Fitting a minibinder to a glycoside hydrolase family 97 domain

An exposed strand edge offers backbone groups that need hydrogen-bond partners, while the nonpolar side chains beside it favor being covered. A binder has to serve both without stranding polar atoms away from water. That was the problem posed by this site on a glycoside hydrolase family 97 C-terminal domain-containing protein from Bacteroidota.

Target sequence: MDISKINPNNHSHVNSTLANQLALYVTMYSPLQMAADLPENYDRFPDAFQFIKDVAIDWERSIYVEAEPGQYITIARKAKESQDWYVGNVNGNDGRNSTLSLKFLDEGKSYLATVYMDGPDADYKLNPQSYKIVSGRVDSKTVLKLHSAVAGGYAISIKALNDVQQAKKVKKLKLK

Starting binder: QKLSKSEKIQLFYFYMVTIQVEFEIELALKQKKKKDDDDDDDSSSSKNLDVEVSNKDLKELNKEVYYIYKKIYKYLFG

The predicted pose of the binder on its target:
């Protein structure tokens, strides 16, 4: 590895968007690197920080939805001893409009999905902390359309809704 | 120019994240080839990869990533 190619002018956290950083809690199987996040970012973005409080640290299943060396990866992982799933997507040098099928979910079950994604003006240099959060009911037939900035991504928590009456109260997730 | 301690720490974590992500990509693509067990149809990029990787294989990946972490740490801080 040639250390002279490292760009020391980058700020501590600005090589990626906030949504990309949240996705790393899913795309990295080992959680050890999570200690690198700065505590001040957690205080500034309590709604986004909720993902880190929710995400599992031990996994039962890992499904690699898409992957391209040097460009992107999308992983869905099922939490151990749980019905809950988490999805992480990280992207490299290109922004993307992508499609995610939730076909890995159990048929006949409803879930609450909370999607943490790049905001419309997210840019890893100019607006790395631009994000959007949407939530709603999903199932195994749901297909999501997501936009990611350069060095951006998305993170999704997908929590089982076991009470049919409570599930009916949750509006269906809408992503354009 | 020499890097500050803070810059070395930031570069260490940047490299660790990048290396782990690329190793997980390579693992998923390797599992895809095993699943497809037919002709050498090299679909190196697949929007519908949908490959499950076992915890055993992921734990072996972590061991490989750990040794690389140690090397990079020594390079930056040794």
């Amino acid at each position: 590895m040639d250390i002279s190619k490292i760009n020391p002018n980058n700020h501590s956290h600005v090589n990626s968007t906030l949504a990309n950083q949240l996705a790393l809690y899913v795309t990295m199987y080992s959680p050890l690197q999570m200690a690198a996040d700065l505590p001040e970012n957690y205080d500034r973005f309590p709604d986004a920080f909720q993902f880190i409080k929710d995400v599992a640290i031990d996994w039962e299943r890992s499904i690699y939805v898409e992957a391209e060396p040097g460009q992107y990866i999308t992983i869905a992982r099922k939490a151990k001893e749980s019905q809950d799933w988490y999805v992480g997507n990280v992207n490299g040098n290109d922004g993307r409009n992508s499609t995610l099928s939730l076909k890995f979910l159990d048929e006949g079950k409803s879930y609450l999905a909370t999607v943490y994604m790049d905001g419309p003006d997210a840019d890893y240099k100019l607006n790395p902390q631009s994000y959007k959060i949407v939530s709603g009911r999903v199932d195994s037939k749901t297909v999501l359309k997501l936009h990611s900035a350069v060095a951006g991504g998305y993170a999704i928590s997908i929590k089982a809704l076991n009470d049919v009456q409570q599930a009916k109260k949750v509006k269906k997730l809408k992503l354009k | 120019q020499k890097l500050s301690k803070s810059e070395k720490i930031q570069l260490f974590y940047f490299y660790m994240v990048t290396i782990q992500v690329e190793f997980e990509i390579e693992l998923a693509l390797k599992q895809k080839k095993k699943k497809d067990d037919d002709d050498d149809d090299d679909s190196s990029s697949s929007k519908n990869l949908d490959v499950e990787v076992s915890n055993k294989d992921l734990k072996e990946l972590n061991k490989e990533v750990y040794y690389i972490y140690k090397k990079i740490y020594k390079y930056l801080f040794g």

The 78-residue binder laid its first helix across the target, paired a short strand with the target's Ser62 to Val65, and added contacts from a second helix. All structures and binding outcomes here were computed, and none was measured.

1. Val21 to Ile lengthened a side chain in the binder's first helix that rested on the target's Val90. As a variant of the starting design, it was predicted to be a stronger binder. Ile21 lightly brushed the target's Leu24, Thr27, Met28, Ile73 and Val90, so the extra carbon may have filled this largely nonpolar patch better. The edit was carried forward.

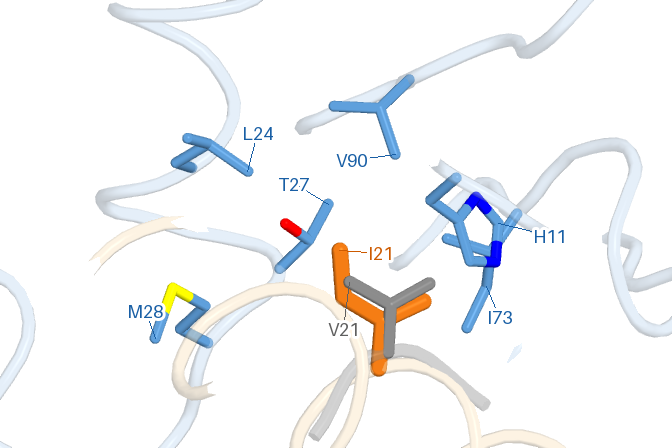
Val21 to Ile among the target's Leu24, Thr27, Met28, Ile73 and Val90, with the old side chain gray, the new one orange and target residues blue. In every panel, a dashed line is a polar contact in that particular model; a bond that most other predictions lack is treated as absent in the text.

2. Asn55 to Asp put a charge in the second helix, where the amide had hydrogen-bonded to the target's Tyr29 and the backbone of Trp59. Introducing it brought no real shift in predicted binding. Asp55 kept only the Tyr29 bond, and new binder contacts, Lys59 with the target's Tyr29 and Asn62 with its Ser30, may have compensated.

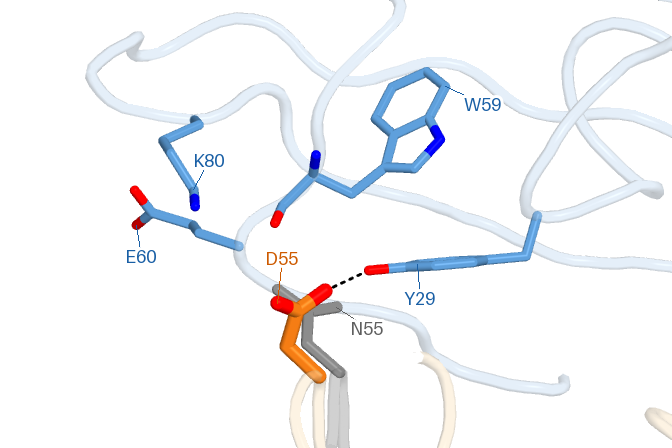
Asn55 to Asp near the target's Tyr29, Trp59 and Glu60.

3. Glu24 to Ser shortened a first-helix residue that formed a salt bridge with the target's Arg77, bonded to the Tyr29 backbone, and both bonded to and lay against Tyr64. All told, the variant was modelled to bind no differently. Ser24 held on to Tyr64, while the binder's Gln20 took over the Tyr29 bond. The salt bridge appeared dispensable.

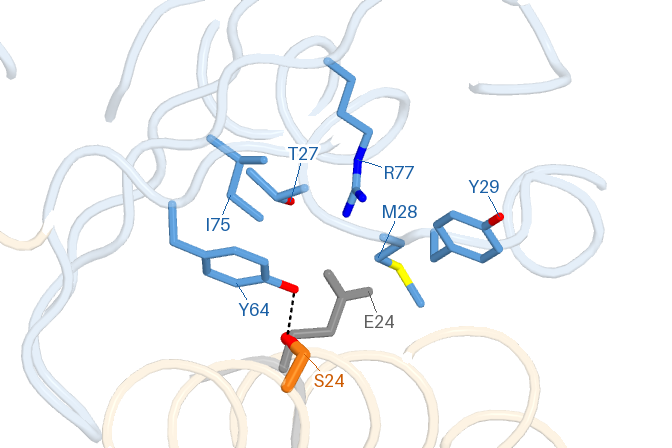
Glu24 to Ser with the target's Tyr29, Tyr64 and Arg77.

4. Glu64 to Trp changed a second-helix residue with no lasting target contact. Versus the best design so far, this was predicted to be an equally good binder. The tryptophan found no steady partner either, which probably left its large ring with nothing to contribute.

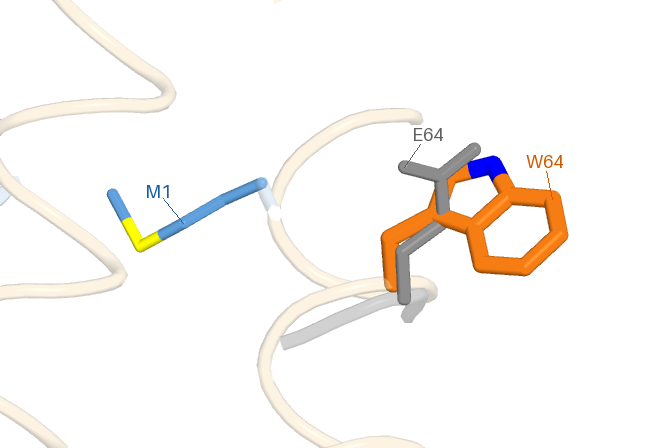
Glu64 to Trp, shown with the target's Met1.

5. Glu24 to Gln replaced the acid facing the target's Tyr29, Tyr64 and Arg77 with an amide of similar size. For this variant, predicted binding improved. Gln24 kept the Tyr64 contacts and hydrogen-bonded to Arg77 and the Thr27 backbone, while the binder's Gln20 again picked up Tyr29. Serine had also removed the charge, without benefit, so the likely advantage was glutamine's reach combined with its ability to both donate and accept hydrogen bonds. The edit was kept.

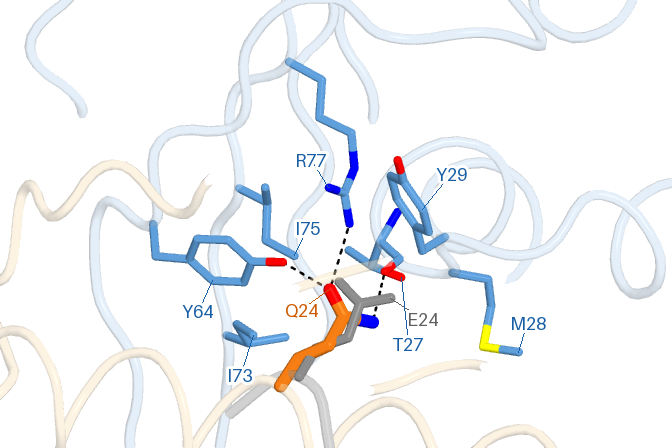
Glu24 to Gln with the target's Thr27, Tyr64 and Arg77.

6. Asp50 to Asn neutralized a binder strand residue that paired through its backbone with the target's Tyr64 and Val65 and formed a salt bridge with Lys103. As a variant of the best design so far, it was computed to be equally effective. The bridge went and the pairing stayed, suggesting that the backbone mattered more than the charge.

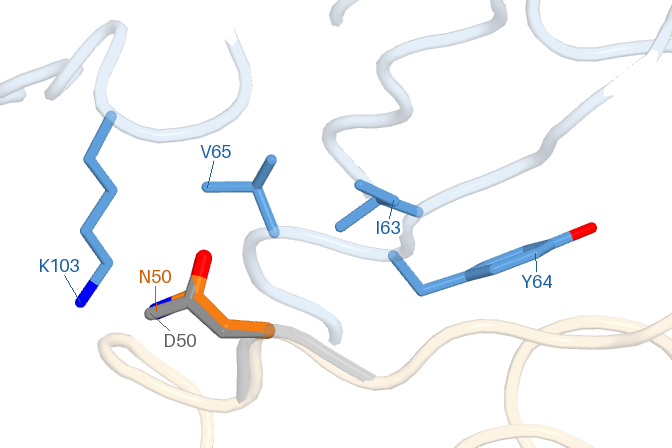
Asp50 to Asn beside the target's Tyr64, Val65 and Lys103.

7. Tyr13 to His shrank a first-helix ring that leaned on the target's Gln33. The edit produced no appreciable shift in modelled binding. His13 only grazed the target's Asp37, so the original contact was probably worth little.

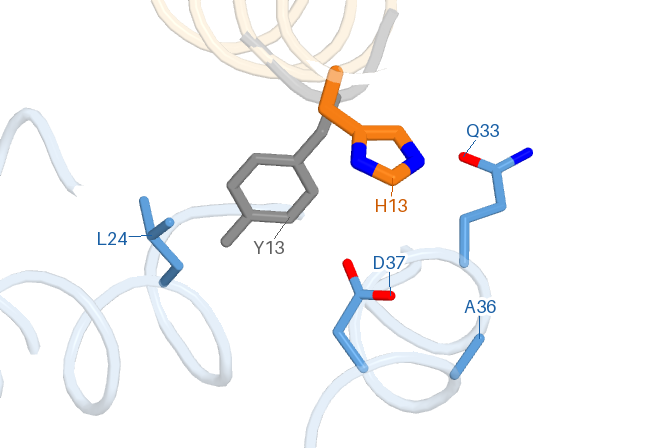
Tyr13 to His near the target's Gln33 and Asp37.

8. Glu26 to Met altered a first-helix position that had no consistent target partner. All told, the variant was expected to bind about as before. Met26 did settle against the target's Pro69, but the binder's Ile25 and Leu29 already touched that proline, perhaps leaving little to gain.

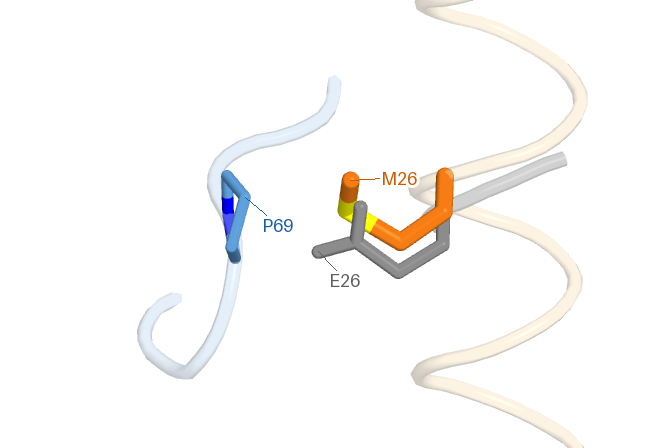
Glu26 to Met beside the target's Pro69.

9. Asn55 to Phe placed an aromatic ring where the binder had hydrogen-bonded to the target's Tyr29 and the Trp59 backbone. Versus the best design so far, this was predicted to be a far weaker binder. The complex could not be modelled reliably, so its contacts were unknown. Since the similarly sized aspartate had been tolerated, excess bulk or lost polarity was a plausible cause.

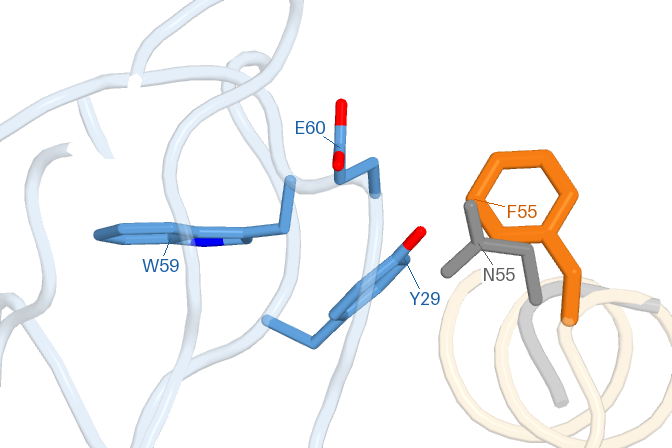
Asn55 to Phe with the target's Tyr29, Trp59 and Glu60.

10. Phe14 to Leu, Met16 to Lys, Gln20 to Asn and Tyr66 to Gln came together. In the first helix, Phe14 had touched the target's His13 and Val14, Met16 had skimmed Met28 and Gln33, and Gln20 had covered Met28 and bonded to the Tyr29 backbone. Tyr66, in the second helix, had no steady contact. For this variant, computed binding improved. Leu14 sat against the target's Ser12 and Val14, Lys16 grazed Met28, Asn20 preserved its predecessor's contacts, and Gln66 stayed free. The binder's Asn55 lost its Tyr29 bond. These contacts did not explain the gain, and no single edit could be credited. All four were carried forward.

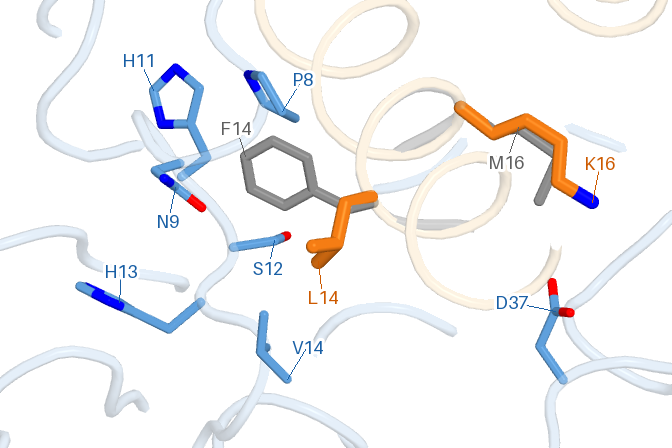
Phe14 to Leu and Met16 to Lys, with the target's Ser12, His13, Val14 and Asp37.

11. Asn20 to Leu removed the amide that lay on the target's Met28 and bonded to the Tyr29 backbone. As a variant of the best design so far, it was a weaker binder in the predictions. Leu20 still covered Met28 but could not make the hydrogen bond, which probably accounted for the decline. Elsewhere, the binder's Asn55 regained the target's Tyr29 and Asn62 lost it.

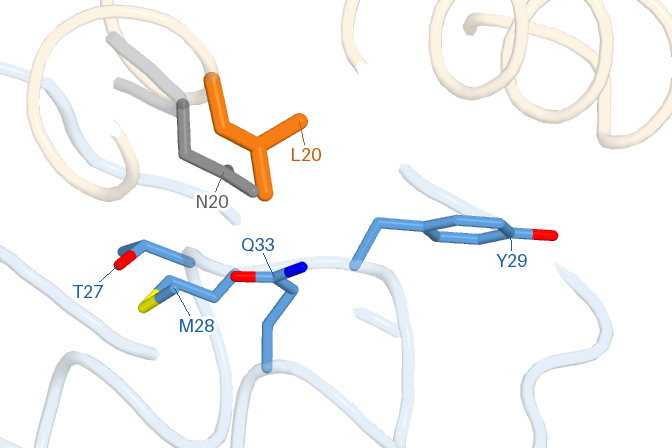
Asn20 to Leu with the target's Met28 and Tyr29.

12. Thr18 to Tyr, Ile19 to Gly, Ile21 to Trp and Lys59 to Phe were combined. Thr18 had rested on the target's Pro8 and bonded to its backbone, Ile19 had touched Ile6, Ile21 had met His11 and Thr27, and Lys59 had brushed Tyr29. Introducing the set brought a large decline in predicted binding. Tyr18 and Gly19 lost their hold, Phe59 still only brushed Tyr29, and Trp21 lay against the target's Leu24, Thr27 and Val90, with a hydrogen bond to Thr27. Releasing the target's N-terminal loop, a helix-weakening glycine or crowding by tryptophan could each have contributed.

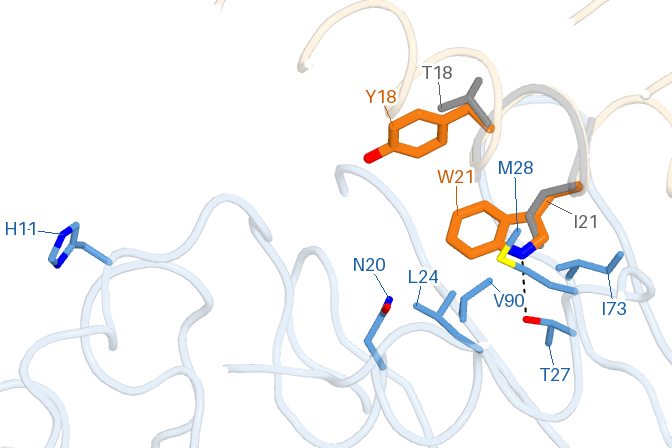
Ile21 to Trp and Thr18 to Tyr, with the target's His11, Leu24, Thr27 and Val90.

13. Asp50 to Asn was tried on the updated design, where the aspartate still paired with the target's Tyr64 and Val65 and bridged to Lys103. All told, it was predicted to bind no differently. The pairing survived without the bridge, and the binder's Ser46 gained a bond to the target's Tyr72. The charge again seemed optional.

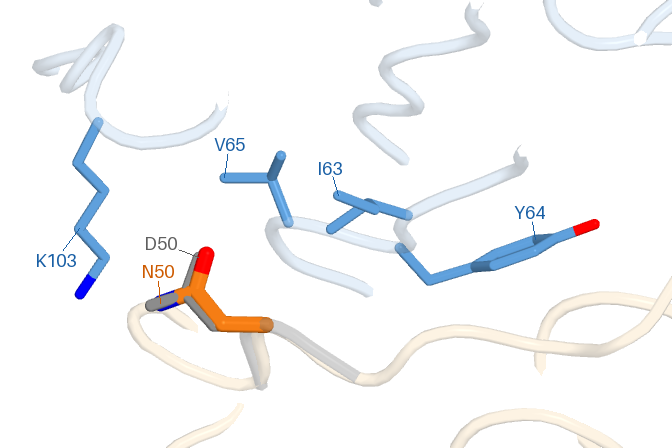
Asp50 to Asn with the target's Tyr64, Val65 and Lys103.

14. Tyr13 to Phe took the hydroxyl off a ring that now rested on the target's Met34. Versus the best design so far, it was modelled as an equally good binder. Phe13 touched Met34 and Asp37 on the target. With histidine also tolerated earlier, this position appeared undemanding.

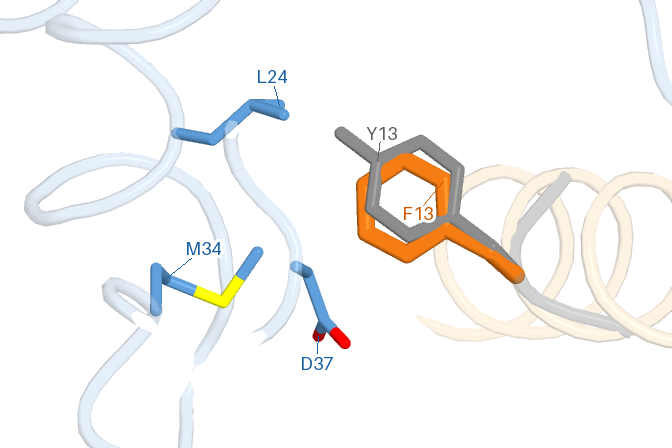
Tyr13 to Phe near the target's Met34 and Asp37.

15. Leu14 to Ser, Tyr15 to Leu, Asp50 to Asn and Tyr75 to Lys were made at once. Leu14 had touched the target's Ser12 and Val14, Tyr15 its Ile3, Ile6 and Pro8, and Tyr75, in the second helix, its Ile3. Asp50 had its strand pairing and Lys103 bridge. For this variant, predicted binding persisted essentially unchanged. Ser14, Leu15 and Lys75 all lost steady contact, and Asn50 kept only the pairing. The contacts did not explain such tolerance, though the target's N-terminal region may have been a secondary grip.

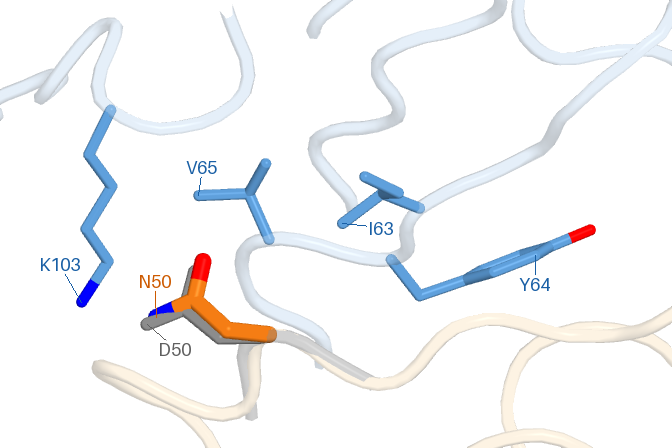
Asp50 to Asn alongside the target's Ile63, Tyr64, Val65 and Lys103.

16. Ile25 to Leu, Val53 to Ala, Leu58 to Ile and Tyr75 to His arrived together. Ile25 had covered the target's Ala67, Glu68, Pro69 and Ile73, Val53 had paired with Ser62 and touched Tyr64, Leu58 had met Tyr29, and Tyr75 had met Ile3. As a variant of the best design so far, it was predicted to be weaker. Ala53 and Ile58 kept their partners, but Leu25 lost Glu68 and His75 lost Ile3. The binder's Glu22 also let go of the target's Pro69 and Gly70, and Gln24 of Thr27. The first helix may have shifted, although no edit could be singled out.

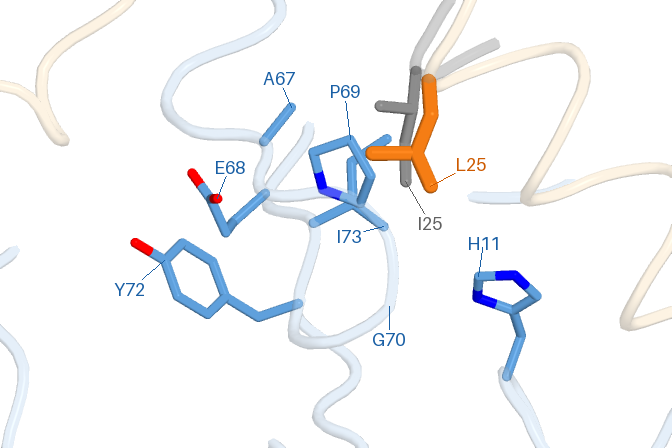
Ile25 to Leu with the target's Ala67, Glu68, Pro69 and Ile73.

17. Asn55 to Tyr replaced an amide that by now bonded to the backbones of the target's Trp59 and Glu60. Introducing it brought a steep decline in expected binding. As with phenylalanine, no trustworthy structure emerged. The hydroxyl offered no rescue, suggesting that bulk was the problem.

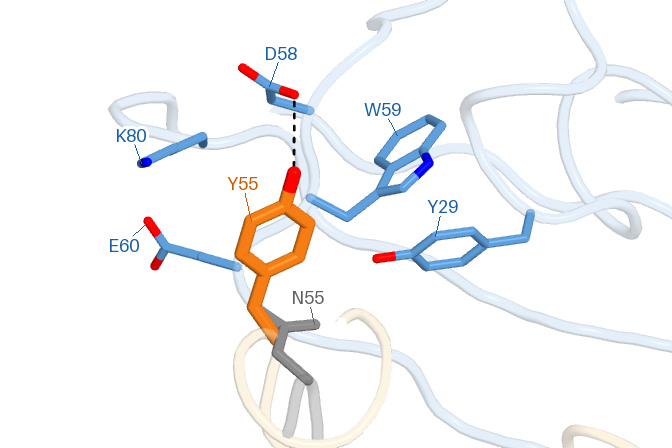
Asn55 to Tyr with the target's Tyr29, Trp59 and Glu60.

The best design overall was variant 10, carrying Val21 to Ile, Glu24 to Gln, Phe14 to Leu, Met16 to Lys, Gln20 to Asn and Tyr66 to Gln. It was predicted to bind far better than the start, with a confidently modelled interface.

Final binder: QKLSKSEKIQLFYLYKVTINIEFQIELALKQKKKKDDDDDDDSSSSKNLDVEVSNKDLKELNKEVQYIYKKIYKYLFG

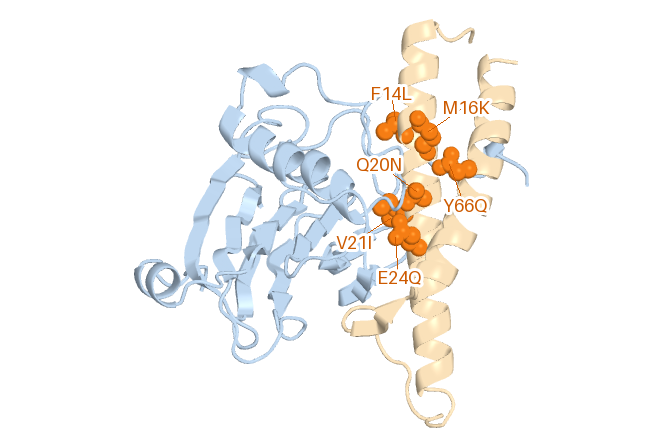
The final complex, with the target pale blue, the binder pale orange and side chains that differ from the start as orange spheres.

For this target, the predictions favored a first helix that mixed moderate nonpolar side chains with well-placed amides. That meant isoleucine at binder position 21 by the target's Thr27, glutamine at 24 reaching Thr27, Tyr64 and Arg77, and an amide at 20 for the Tyr29 backbone. Binder residues 49 to 53 supplied the backbone pairing with the target's strand, and position 55 did best with a small polar residue, Asn or Asp. Thr18, Ile19 and Ile25 looked worth retaining, although they were changed only in groups.

The predictions weighed most clearly against aromatic rings at binder position 55 and leucine at 20. They showed little preference for the salt bridges at 24 and 50 or among the rings tried at 13, and no reward for added nonpolar surface at 26 or 64.